# Substitutions in an antibody Fv designed against a bacterial toxin

Target toxin: MPVTYHLTPDAQSDLIGIHRFTLAQWGTTQSKTYLSGLRQTILLLAETPSLGKNRPEVRMNVFSFPYSSHVIYYIQHEHQFVVFGILHKSMVPLAHLAEREII

Starting Fv: VH: QVQLQQSGPRLVRPSQTLSLTCAISGDSVSNDDYGWSWIRQSPSRGLEWLGRTYWWDGWTNDYAVSVKSRITVNPDTSRNQFTLQLNSVTPEDTALYYCARSETFAFGLPGSFEYWGQGTLVTVSS VL: QSALTQPASVSGSPGQSITISCTGTSSDVMGGNFVSWYQQHPDKAPKVLLYEVSKRASGVSSRFSGSKSGNTASLTISGLQAEDQADYHCSSLANWEYQVFGGGTKLTVL

The site was largely helical, with a hydrophobic patch around target Leu15, Ile16, Leu35 and Leu38, bordered by basic Arg20, Lys32 and Arg39. CDR3 of the heavy chain (HC) covered the patch, and the light chain (LC) lay along target Pro9 through Arg20. Residues marked HC or LC belong to the binder, and numbering is sequential along each chain. All structures and outcomes described here were computed rather than measured.

## Step 1: HC Leu109 to Phe, LC Gly31 to Ala

This pair ranked far worse than the starting design, the initial incumbent. HC Leu109 had packed against target Gln12 and Ile16, while LC Gly31 had grazed target Pro9. The variant could not be placed reliably, so crowding by the larger ring was only a possible explanation.

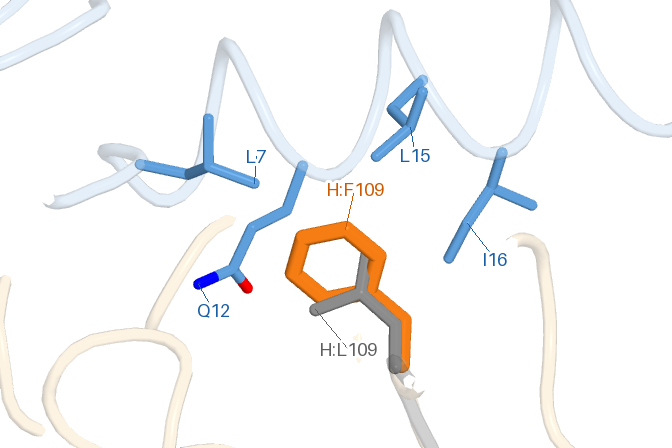
HC Leu109 to Phe, overlaid on the earlier pose near target Gln12, Leu15 and Ile16, with the old side chain gray, the new orange and the target blue. Here and below, any dashes link polar atoms that lie close in one sampled model; the text counts only contacts that most of the models share.

## Step 2: HC Phe107 to Tyr, LC Trp96 to Tyr

Together, the two tyrosines were predicted to destabilize the complex greatly. HC Phe107 had nestled among target Tyr5, Leu7, Leu15, Leu38, Arg39 and Ile42, and LC Trp96 against target His6, Pro9 and Gln12. No dependable pose emerged. Burying a hydroxyl in a mostly apolar pocket may have been costly, as may losing the broad indole.

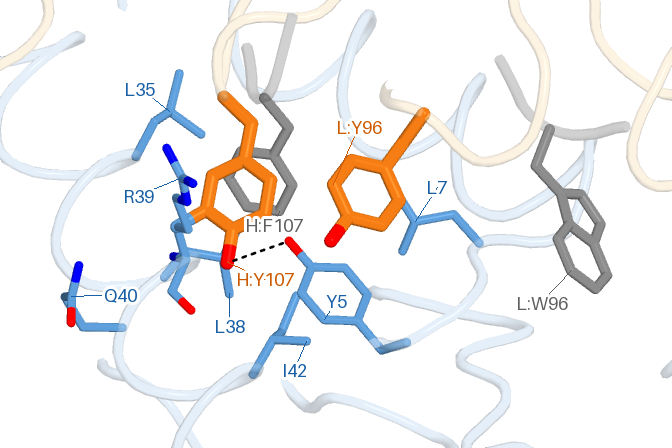
HC Phe107 to Tyr and LC Trp96 to Tyr, with target Tyr5, Leu7, Leu38 and Ile42.

## Step 3: LC Phe34 to Ile

Isoleucine at LC 34 ranked better, and the variant became the incumbent. The phenyl ring had contacted target Gln12, Ser13 and Ile16; isoleucine kept only Ile16. A smaller aliphatic group perhaps matched that residue without pressing on its polar neighbours.

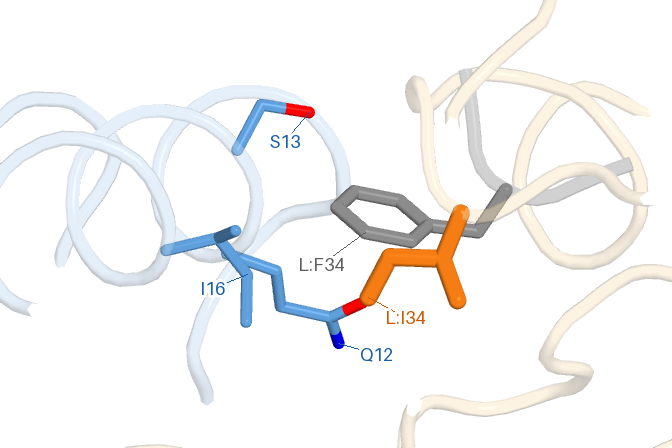
LC Phe34 to Ile beside target Gln12, Ser13 and Ile16.

## Step 4: HC Ala106 to Val, LC Leu93 to His

Against the new incumbent, these substitutions ranked far worse. HC Ala106 had rested on target Leu15 and Leu35, with a backbone hydrogen bond to target His19, whereas LC Leu93 had scarcely reached target Gln12. The new contacts were uncertain, but valine may have lacked room.

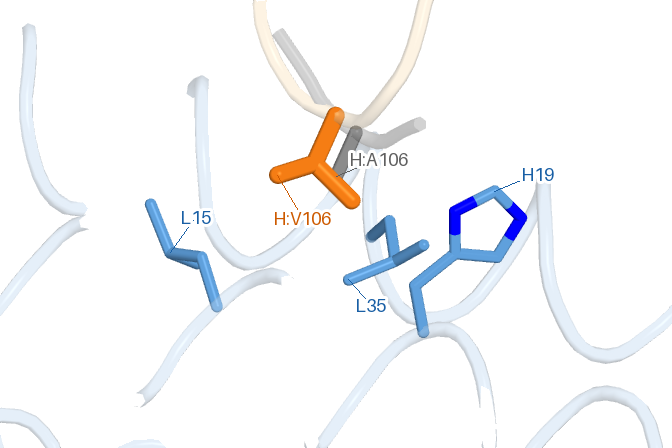
HC Ala106 to Val among target Leu15, His19 and Leu35.

## Step 5: HC Ala106 to Met, LC Ser27 to Tyr

A large destabilization was predicted for this pair. It replaced both the closely packed methyl of HC Ala106 and the serine that had hydrogen-bonded to target Glu101. Without a trustworthy model of the variant, either enlargement could have been responsible.

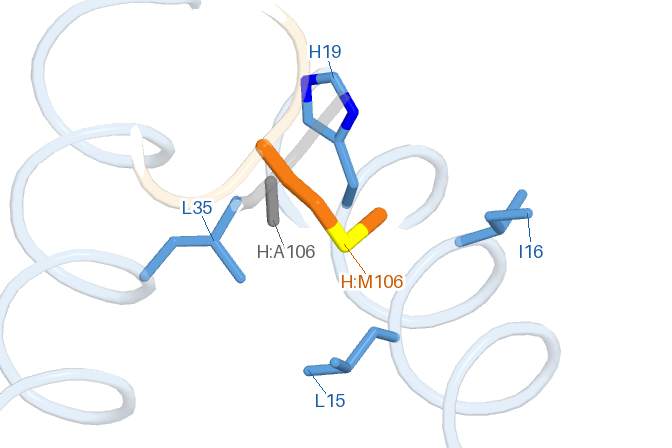
HC Ala106 to Met near target Leu15, Ile16, His19 and Leu35.

## Step 6: HC Asp32 to Tyr, LC Gly32 to Tyr

Tyrosine at position 32 of both chains ranked far worse. HC Asp32 had packed against target Lys32 and formed a salt bridge with it; LC Gly32 had brushed target Pro9. The new pose was unresolved, though losing the charge or adding bulk at the glycine were plausible causes.

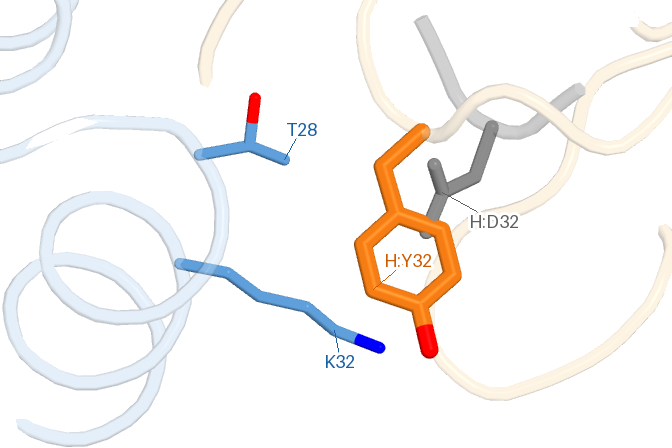
HC Asp32 to Tyr beside target Thr28 and Lys32.

## Step 7: HC Asp33 to His, HC Ala106 to Tyr

These substitutions were predicted to destabilize the complex severely. HC Asp33 had also formed a salt bridge with target Lys32, which a mostly neutral histidine would not replace. Tyrosine probably overfilled the space beside target Leu15 and Leu35, although no reliable structure confirmed this.

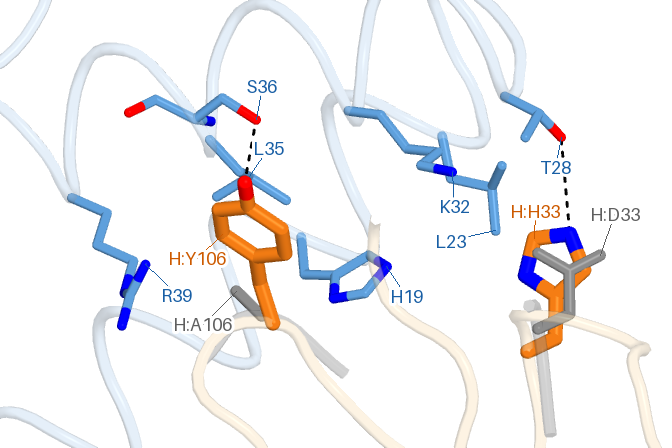
HC Asp33 to His and HC Ala106 to Tyr, with target His19, Lys32 and Leu35.

## Step 8: HC Ala106 to Leu, LC Ser27 to Gly

The variant ranked far worse than the incumbent. Glycine removed the LC hydroxyl near target Glu101, and leucine added bulk where alanine had fitted against target Leu15 and Leu35. Its binding mode remained uncertain, but the result was again consistent with limited room at HC 106.

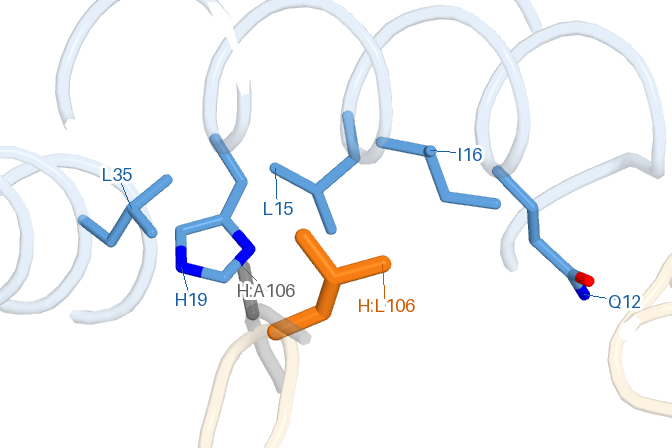
HC Ala106 to Leu near target Leu15, Ile16, His19 and Leu35.

## Step 9: HC Leu109 to Arg, LC Asp28 to Pro

Strong destabilization was predicted for this combination. In the incumbent, HC Leu109 lay against target Gln12 and Leu15, and LC Asp28 just reached target Ile103. New contacts could not be assigned. Arginine may have brought charge into an apolar contact, or proline may have distorted LC CDR1.

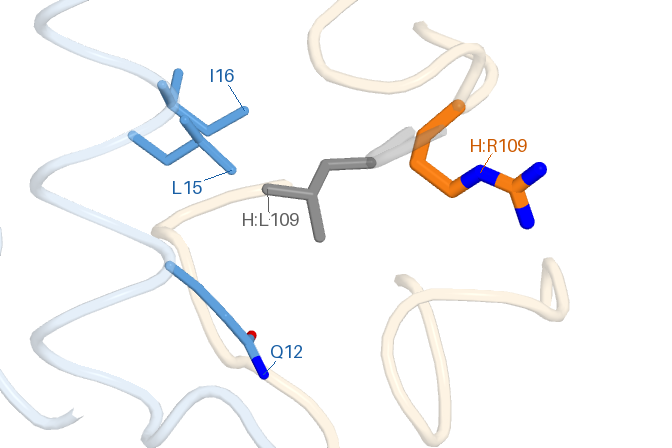
HC Leu109 to Arg beside target Gln12, Leu15 and Ile16.

## Step 10: HC Phe107 to Glu, LC Ser27 to Asn

This pair ranked far worse and yielded no credible pose. A carboxylate would be expected to suit the pocket at target Leu15, Leu38 and Ile42 much less than the phenyl ring had. Asparagine might also have disturbed the hydrogen bond to target Glu101.

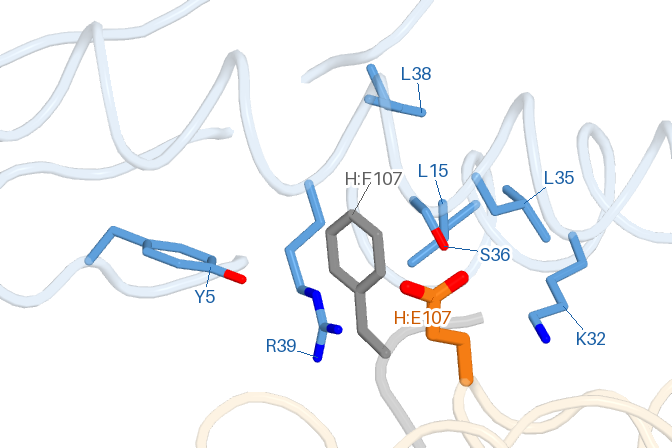
HC Phe107 to Glu among target Tyr5, Leu15, Leu38 and Arg39.

## Step 11: HC Phe107 to Leu, LC Gly32 to Tyr

The two changes were predicted to destabilize the complex greatly. Leucine, though hydrophobic, may have underfilled the pocket between target Tyr5 and Leu38, but the modelled geometry was unreliable. The LC tyrosine, near target Pro9, had also appeared in step 6 and could have contributed both times.

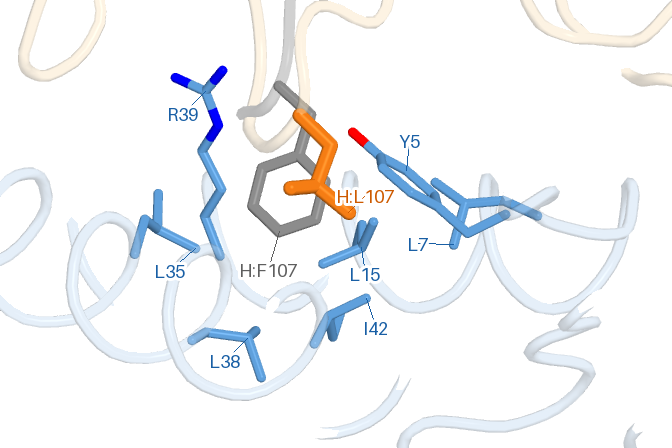
HC Phe107 to Leu among target Tyr5, Leu15, Leu38 and Ile42.

## Step 12: LC Asn33 to Asp

Aspartate at LC 33 ranked about the same and was not kept. A glancing contact with target Ser13 became packing and a backbone hydrogen bond. Meanwhile, HC Asp32 lost its packing against target Lys32, which possibly offset the gain.

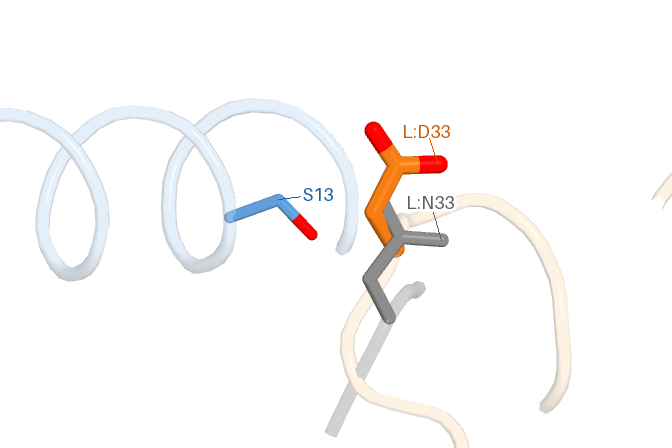
LC Asn33 to Asp beside target Ser13.

## Step 13: HC Phe105 to Leu, LC Gly32 to Lys

This pair was predicted to stabilize the complex greatly, and both substitutions joined LC Ile34 in the incumbent. HC Leu105 kept the ring's contacts with target Ile16 and His19 but not Arg20. LC Lys32 made a backbone hydrogen bond to target Ser13, where glycine had only skimmed target Pro9. HC Asp32 again lost its packing against target Lys32. Relief of crowding or the new bond may have helped; neither substitution was tested alone.

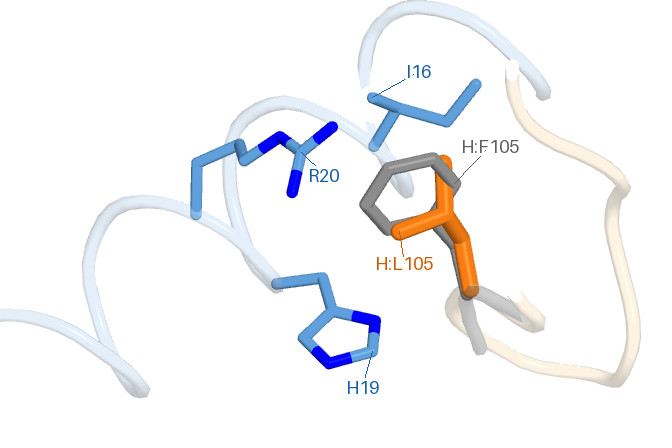
HC Phe105 to Leu beside target Ile16, His19 and Arg20.

## Step 14: HC Ala106 to Val, LC Leu93 to Pro

Relative to the updated incumbent, the variant ranked far worse. HC Ala106 had fitted against target Leu15, His19 and Leu35, while LC Leu93 had only marginal contact with target Gln12. No convincing pose was obtained. Valine may have clashed, or proline may have reshaped LC CDR3.

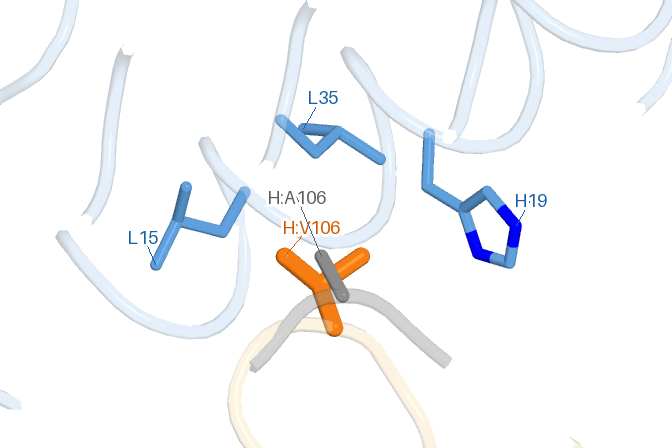
HC Ala106 to Val with target Leu15, His19 and Leu35.

## Step 15: LC Leu93 to Phe

Phenylalanine at LC 93 left predicted stability essentially unchanged, and the incumbent stood. The ring packed against target Gln12, which leucine had hardly reached, but this added contact brought no evident benefit.

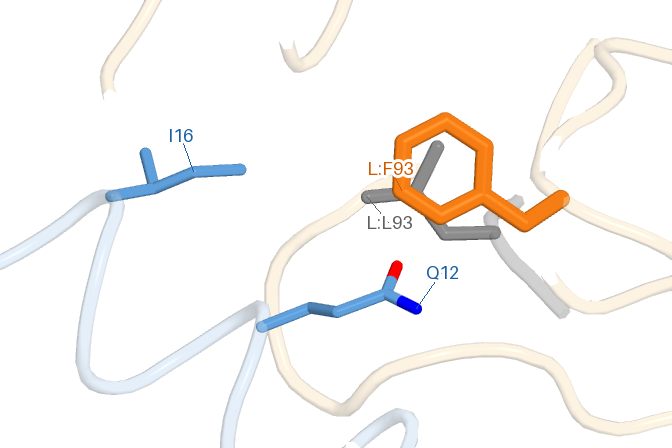
LC Leu93 to Phe near target Gln12 and Ile16.

## Step 16: LC Asn33 to Ser, LC Ile34 to Leu

These adjacent substitutions ranked better and were both retained. LC Asn33 had by then acquired packing and a backbone hydrogen bond with target Ser13; serine only brushed target Ser13 and Ile16. LC Ile34 had contacted both, whereas leucine kept only Ile16. LC Lys32 gained packing against target Pro9. The reduced contacts at the substituted positions did not explain the gain, though the loop may have settled differently.

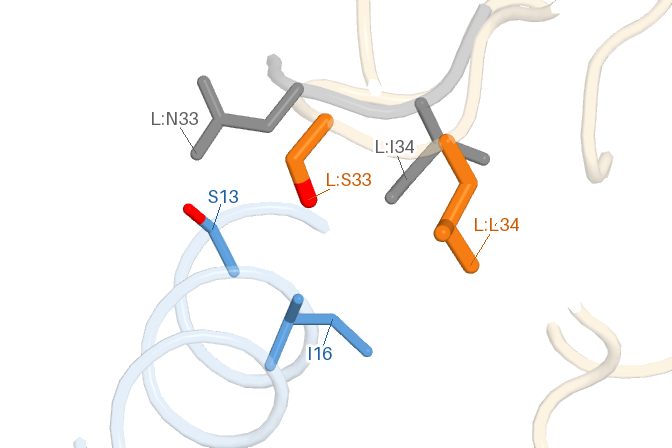
LC Asn33 to Ser and LC Ile34 to Leu near target Ser13 and Ile16, with the earlier binder overlaid on the new pose.

## The resulting design

Best-ranked Fv: VH: QVQLQQSGPRLVRPSQTLSLTCAISGDSVSNDDYGWSWIRQSPSRGLEWLGRTYWWDGWTNDYAVSVKSRITVNPDTSRNQFTLQLNSVTPEDTALYYCARSETLAFGLPGSFEYWGQGTLVTVSS VL: QSALTQPASVSGSPGQSITISCTGTSSDVMGKSLVSWYQQHPDKAPKVLLYEVSKRASGVSSRFSGSKSGNTASLTISGLQAEDQADYHCSSLANWEYQVFGGGTKLTVL

This design carried HC Phe105 to Leu, LC Gly32 to Lys, LC Asn33 to Ser and LC Phe34 to Leu. It ranked far better than the start, and its interface was predicted with confidence.

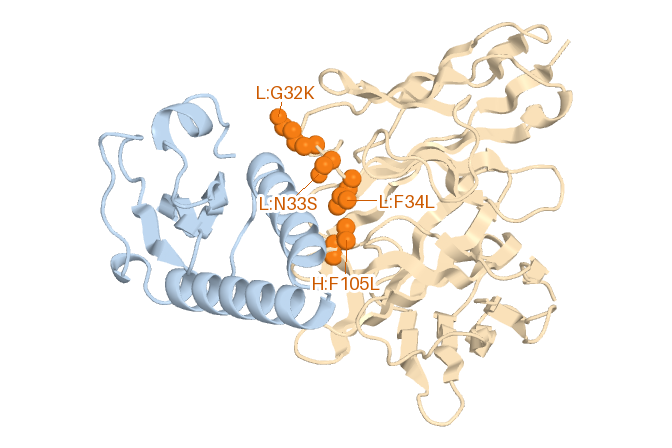
The whole final complex, with the target pale blue, the binder pale orange and side chains differing from the start as orange spheres.

## What the predictions favored

HC CDR3 carried the hydrophobic core. The predictions favored an apolar aromatic ring at HC 107, among target Tyr5, Leu15, Leu38 and Ile42, and alanine at HC 106, with its backbone bonded to target His19. Around target Ile16, they favored medium aliphatic side chains: leucine at HC 105, HC 109 and LC 34.

Complementary charges lined the modelled rim. HC Asp32 and HC Asp33 paired with target Lys32, HC Asp57 with target Arg39, HC Glu103 and LC Glu52 with target Arg20, and LC Lys32 with target Asp10. HC Trp56 added packing against target Leu35 and Arg39, and LC Trp96 against target Leu7.

The predictions argued against enlarging HC Ala106, replacing HC Phe107, placing Phe or Arg at HC 109, and removing the acids at HC 32 or HC 33. Each of these changes came with a second substitution, so individual blame remained an inference, best supported at HC 106 and HC 107. Extra contact with target Gln12 or Ser13 was not in itself enough to improve the ranking.